Edits to a nanobody against an Eggerthellaceae transglutaminase-like enzyme

The target was a transglutaminase-like enzyme from Eggerthellaceae, possibly one domain of it: MDIDFAKKKERRVFNNVKLLIRTYGPENARRIRLRVLEFNTARFLADIPETPPPRRHKLTNRKEEYAVDVKHPFRLVFTPDPASPKSADGAYDISEVTGIIILRVEDYHGN

The starting nanobody, numbered sequentially along its chain, was: QVQLVESGGGLVQPGRSLRLSCAASGYSLEYRSLAWYRQAPGKQRELVASITYDGETNYADSVKGRFTISRDNGKNTVYLQMNSLKPEDTAVYYCNVWDTDYWGQGTQVTVSS

All structures and binding effects described here were computational predictions, not measurements.

With Y27W+Y31F+S33D+Y53N, recognition of the target was predicted to deteriorate relative to the starting design. Three edits lay in CDR1 and Y53N in CDR2. Neither sequence could be placed reliably on the target, so contacts offered no explanation, and the starting design remained the current lead.

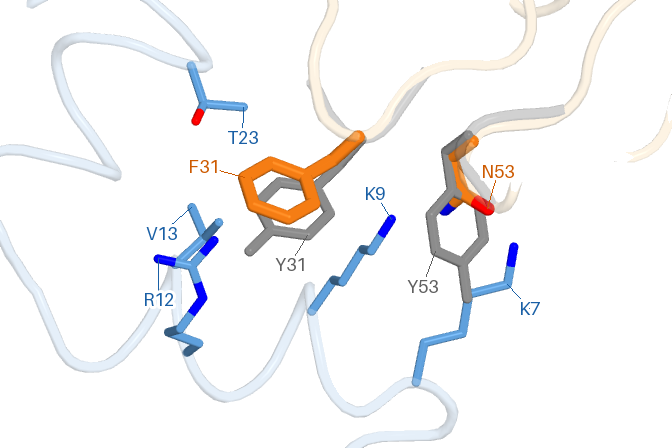
Y31F and Y53N near target K7, K9 and R12, with the old binder laid onto the new pose, old side chains in gray, new ones in orange and target residues in blue. Throughout, dashed lines are the polar contacts of just the one model drawn; only those that persist from model to model count as bonds in the text.

The variant with S28E+E30L+N58D+D99R was predicted to outbind the starting design by a wide margin and became the current lead. A well-defined complex now appeared. In CDR1, E28 formed salt bridges with target K63 and K86, while L30 lay against target K63. In CDR3, R99 paired with target D4 but also pressed against the like-charged target R11. D58 in CDR2 made no lasting contact. An acid between two lysines was a plausible anchor, although no edit could be credited alone.

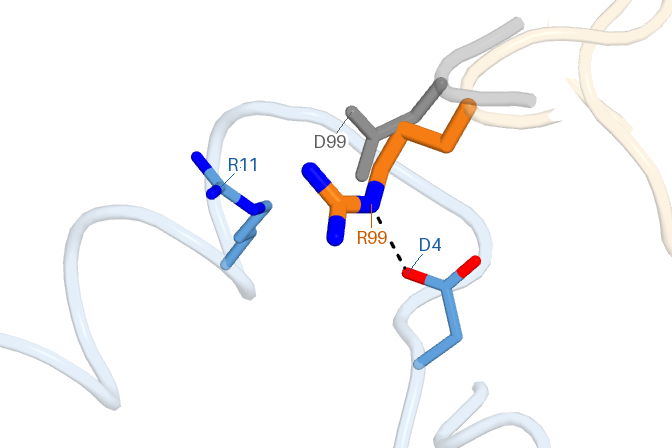
D99R beside target D4 and R11.

The nanobody bearing R32Y+Y53S was expected to stick to the target far less well than the current lead, and it had no dependable pose. In CDR1, R32 had formed a salt bridge with target D4 and rested on target I101, while Y53 had covered target A6, K7 and L103. Tyrosine could not supply the charge, nor serine the broad ring surface, and either loss might have mattered.

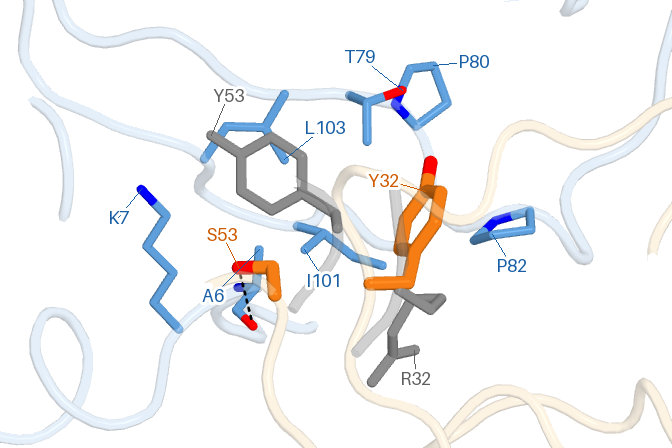
Y53S and R32Y with target A6, K7, I101 and L103.

D54E+R99N looked like a step backward in predicted binding. N99 replaced the mixed attraction and repulsion of arginine with hydrogen bonds to target D4 and R11. In CDR2, E54 kept the salt bridge to target K7 but lost the packing that aspartate had provided, and the bridge from binder E56 to that lysine disappeared. The longer acid may have disturbed the fit around the lysine.

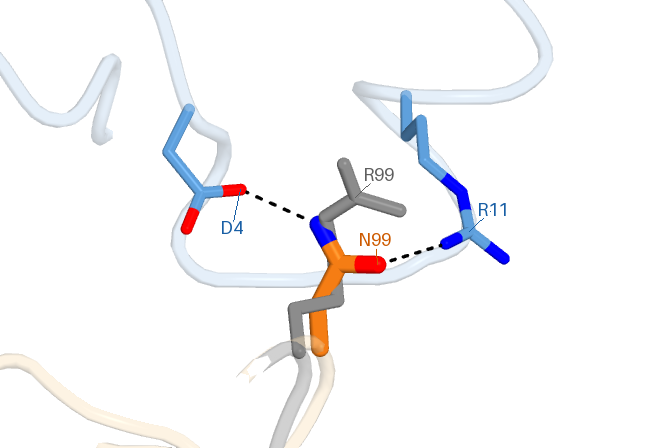
R99N beside target D4 and R11.

With E28D+Y102V, recognition was predicted to deteriorate sharply, and the binding mode became uncertain. Aspartate retained the charge at position 28 but, being one methylene shorter, may have been unable to reach both target K63 and K86. Y102 in CDR3 had only grazed target A83, although valine there could also have affected the shape of the loop.

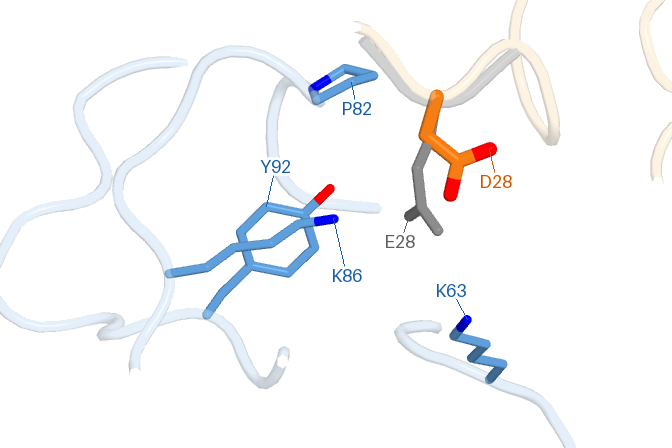
E28D near target K63, P82 and K86.

The variant with E28S+R99D was computed to underperform the current lead. S28 gave up both lysine salt bridges and merely brushed target P82. D99 reversed the charge problem of arginine, pairing with target R11 while lying close to the acidic target D4. Packing also vanished between binder L30, D54 and W98 and target K63, K7 and A6, respectively, suggesting that the interface had loosened across all three loops.

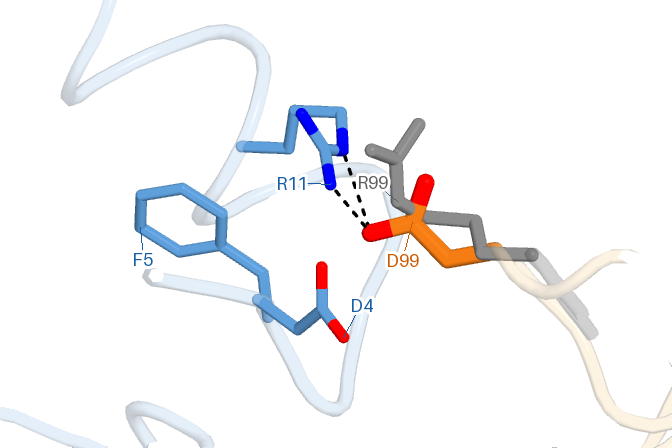
R99D with target D4, F5 and R11.

The nanobody bearing L30F+Y53N was expected to hold the target much more weakly than the current lead, and no reliable complex was obtained. Phenylalanine brought a larger, stiffer group to the site beside target K63. Asparagine removed the ring that had spanned target A6, K7 and L103. As with serine, a small polar residue at position 53 accompanied a loss, but again it was not tested alone.

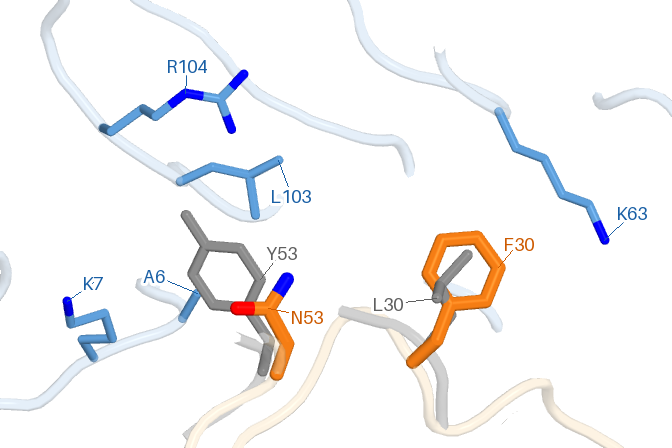
Y53N and L30F near target A6, K7, K63 and L103, with the variant laid onto the earlier design's pose.

L30E+Y31H looked like an improvement in predicted binding, and this variant became the current lead. H31 reproduced the contacts of tyrosine, hydrogen bonding to target E65 and the backbone of target K63 while packing against target E65, T79 and L103. E30 made only glancing contact with target K63, where leucine had packed. The contacts did not explain the gain, though they showed that a smaller polar ring could serve at position 31.

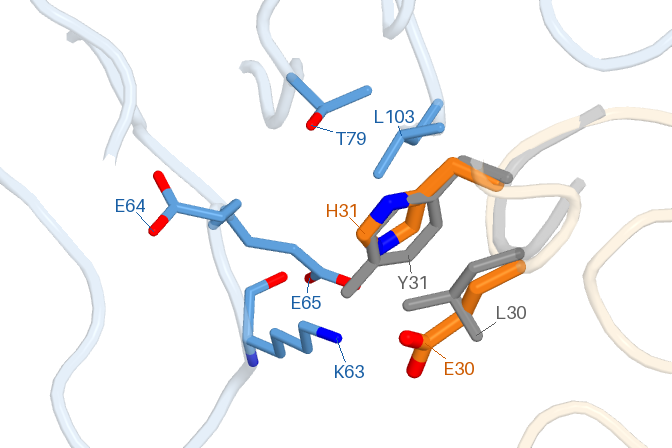
Y31H and L30E with target K63, E65, T79 and L103.

With E28Y+E30P, recognition was predicted to fall steeply, and the nanobody could no longer be placed with confidence. Tyrosine removed the charge that had engaged target K63 and K86. E30 had contributed little direct contact, but proline restricts the backbone and lacks an amide hydrogen, so it may have distorted CDR1.

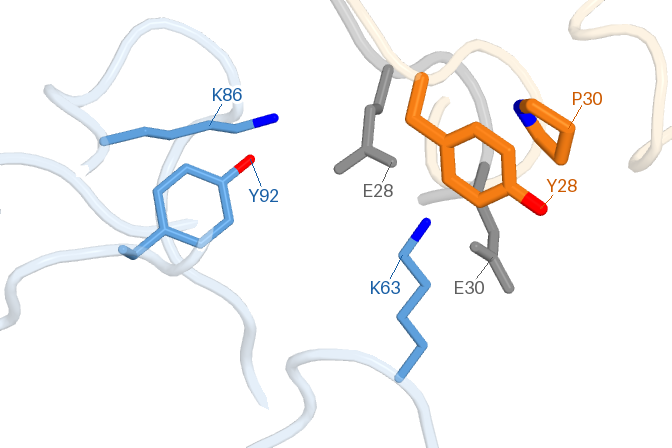
E28Y and E30P near target K63, K86 and Y92, with the variant laid onto the earlier design's pose.

The variant with H31V+S33F was computed to fall far short of the current lead and lacked a trustworthy pose. Valine could not make the side-chain hydrogen bonds of H31 to target K63 and E65. S33 in CDR1 had hydrogen bonded to the backbone of target A6, a close approach probably ill suited to a bulky ring with no hydroxyl.

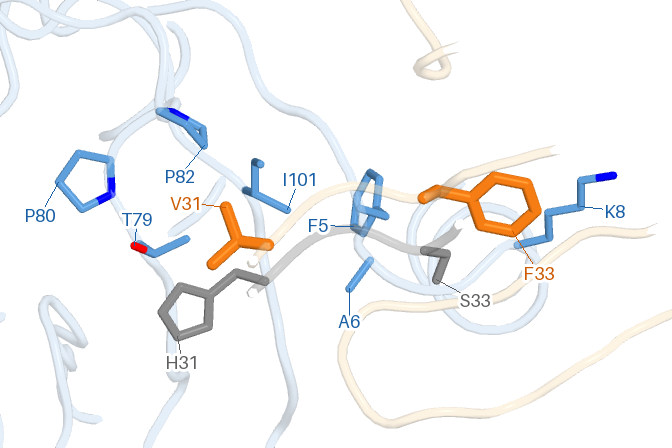
H31V and S33F with target F5, A6, T79 and I101.

The nanobody bearing E30L+G55L was expected to stick to the target better than the current lead, which it replaced. L30 regained its packing on target K63, consistent with leucine suiting the aliphatic part of a lysine side chain. Position 55 in CDR2 had no persistent target contact as either glycine or leucine, so any contribution from it was presumably indirect. Since L30E had also been part of a gain, the preference for leucine remained tentative.

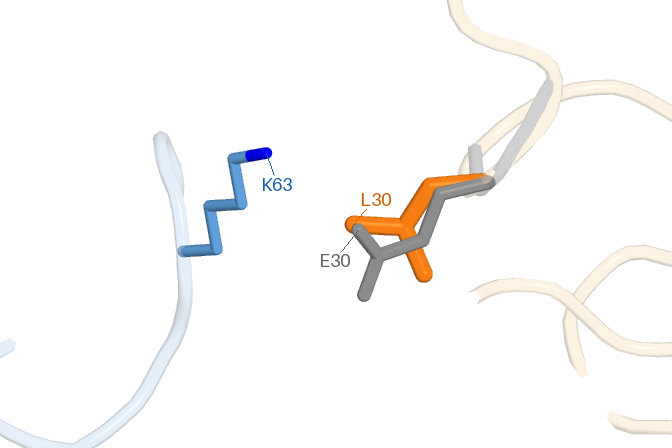
E30L beside target K63.

R32K+T52D+Y53M+E56W looked like a large step backward in predicted binding, leaving no well-defined complex. Lysine kept the charge of R32 but not the flat guanidinium group, which may have mattered beside target D4 and I101. The other edits rebuilt the CDR2 surface around target K7, against which T52 and Y53 had packed and with which E56 had formed a salt bridge. Methionine also lacked the hydroxyl of Y53, which by then hydrogen bonded to the backbone of target L103. The individual costs could not be separated.

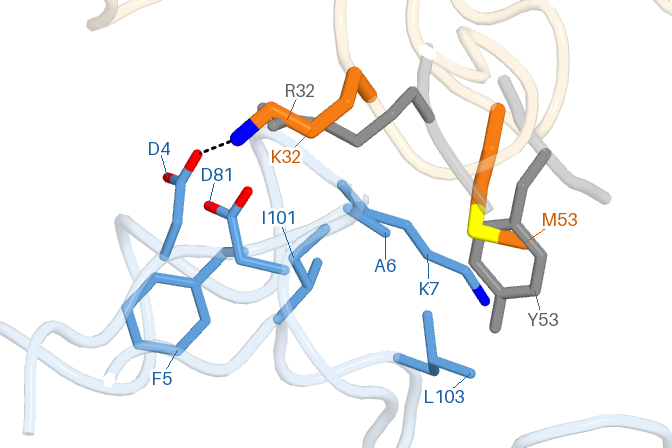
Y53M and R32K with target D4, A6, K7, I101 and L103.

With H31Y+S33T+L55E+R99D, recognition was predicted to deteriorate. Y31 packed much as histidine had and kept the hydrogen bond to target E65, but exchanged one to target T79 for one to the backbone of target K63. T33 preserved the bond to the backbone of target A6, and E55 made no stable contact. D99 again paired with target R11 at the price of approaching target D4. As in the earlier R99D variant, binder D54 and W98 lost their packing on target K7 and A6, which made this edit a likely contributor.

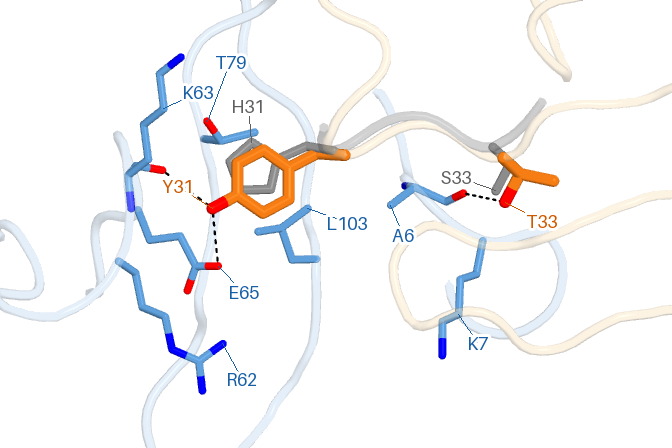
H31Y and S33T with target A6, K63, E65, T79 and L103.

The variant with S33T+R99N was predicted to outbind the current lead and took its place. T33 retained the hydrogen bond to the backbone of target A6. N99 hydrogen bonded to both target D4 and R11, and binder W98 gained packing on target R11. A neutral amide that both donates and accepts hydrogen bonds plausibly suited a site flanked by opposite charges. Each edit had previously appeared in a weaker variant, however, so the benefit may have depended on context, including the retention of D54.

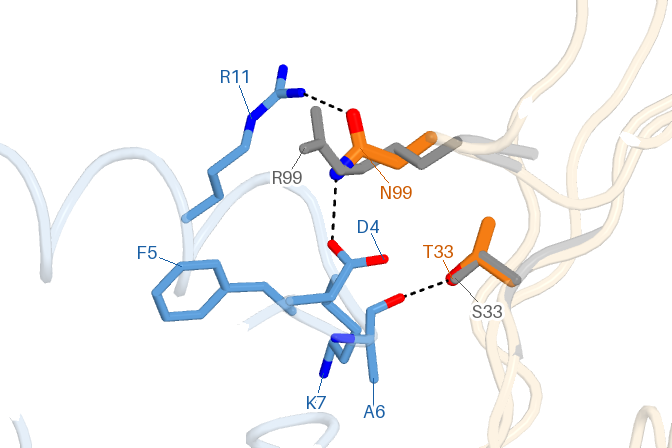
R99N and S33T with target D4, A6, K7 and R11.

The nanobody bearing E28L+W98R was expected to bind far less well than the current lead, and its pose was unresolved. Leucine could not form the salt bridges to target K63 and K86. W98 in CDR3 had lain across target A6, K7, K8 and R11, so arginine both removed a broad aromatic surface and probably met repulsion from three basic residues.

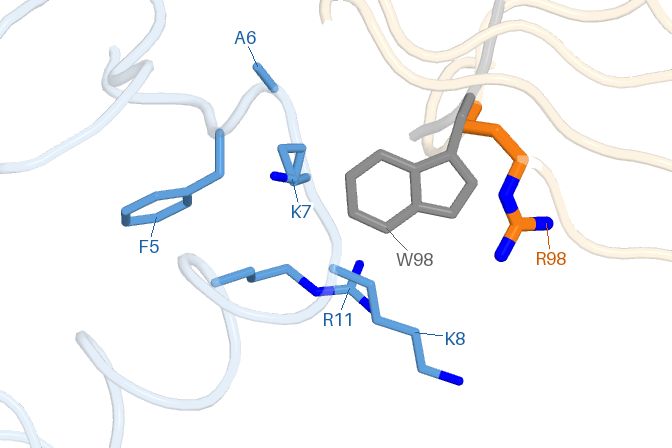
W98R near target A6, K7, K8 and R11, with the variant laid onto the earlier design's pose.

E28N+L30Q looked like a setback in predicted binding. N28 lost both salt bridges and only skimmed target P82. Q30 traded packing on target K63 for a hydrogen bond to its backbone, while binder H31 lost its own bond to that backbone. Neutral polar groups apparently did not make up for the charge pairing and packing around this lysine.

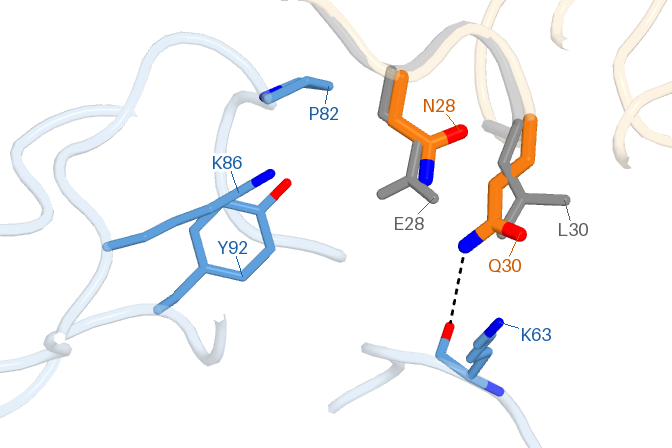
E28N and L30Q with target K63, P82 and K86.

With E28Y+L30E+E56G+W98E, recognition was predicted to deteriorate greatly. Y28 made only light contact with target P82, K86 and Y92, E30 scarcely reached target K63, and G56 gave up the salt bridge to target K7. E98 packed on and paired with target K8 but covered just one of the four residues that tryptophan had, and binder N99 lost its hydrogen bond to target R11. One new ion pair seemed insufficient to offset these losses.

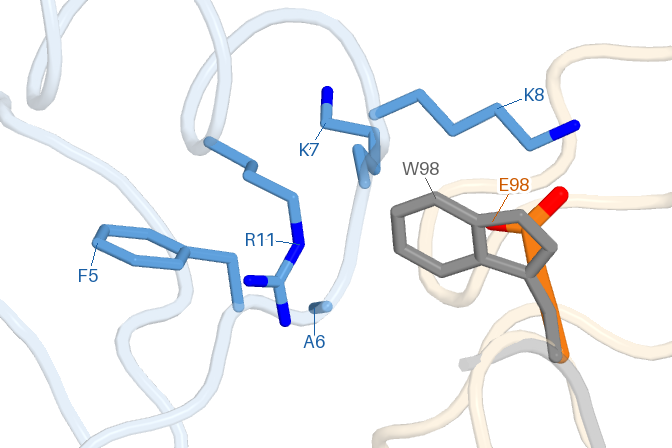
W98E with target A6, K7, K8 and R11.

The variant with Y27I+D54N was computed to underperform the current lead by a wide margin and had no credible pose. Y27 in CDR1 had rested on target P82 and A83, and isoleucine lacked the flat ring that often suits proline. Asparagine kept the size of D54 but removed the charge that had paired with target K7. Either edit could have been responsible.

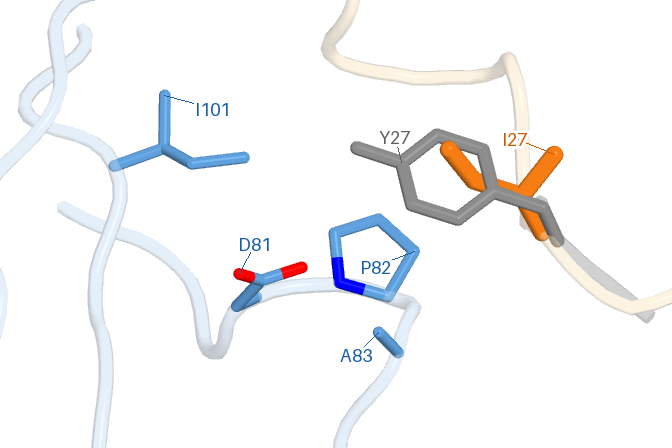
Y27I near target D81, P82 and A83, with the variant laid onto the earlier design's pose.

The best design overall carried S28E+E30L+Y31H+S33T+G55L+N58D+D99N. It was predicted to bind far better than the starting nanobody, with a confidently modelled interface, and its sequence was: QVQLVESGGGLVQPGRSLRLSCAASGYELLHRTLAWYRQAPGKQRELVASITYDLETDYADSVKGRFTISRDNGKNTVYLQMNSLKPEDTAVYYCNVWNTDYWGQGTQVTVSS

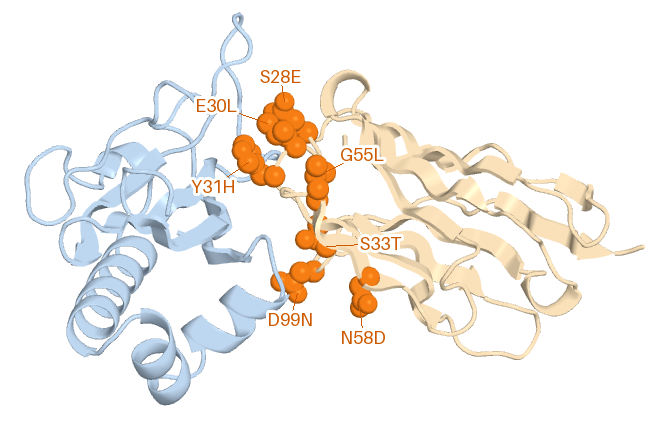
The whole final complex, with the target in pale blue, the binder in pale orange and side chains that differ from the start as orange spheres.

Taken together, the predictions favored a binder that met the target's lysines with well-placed acids and covered the neighboring surface with rings. In CDR1, this meant glutamate at position 28 between target K63 and K86, since every variant that replaced it fared worse. Y27 covered target P82 and A83, a polar ring at 31 engaged target E65, T79 and L103, and R32 paired with target D4. A small hydroxyl residue at 33 reached the backbone of target A6, and leucine was tentatively preferred at 30. In CDR2, T52, Y53, D54 and E56 surrounded target K7, with the tyrosine extending to target A6 and L103. In CDR3, the predictions favored tryptophan at 98 across target A6, K7, K8 and R11, and neutral asparagine at 99 between target D4 and R11. Positions 55 and 58 had no steady role in the interface.

The predictions disfavored shortening or neutralizing E28, altering the length or charge of D54, replacing R32, removing the rings at 27, 31, 53 or 98, and introducing proline at 30, bulk at 33 or aspartate at 99. Because every variant combined several edits, these preferences remained inferences about individual positions.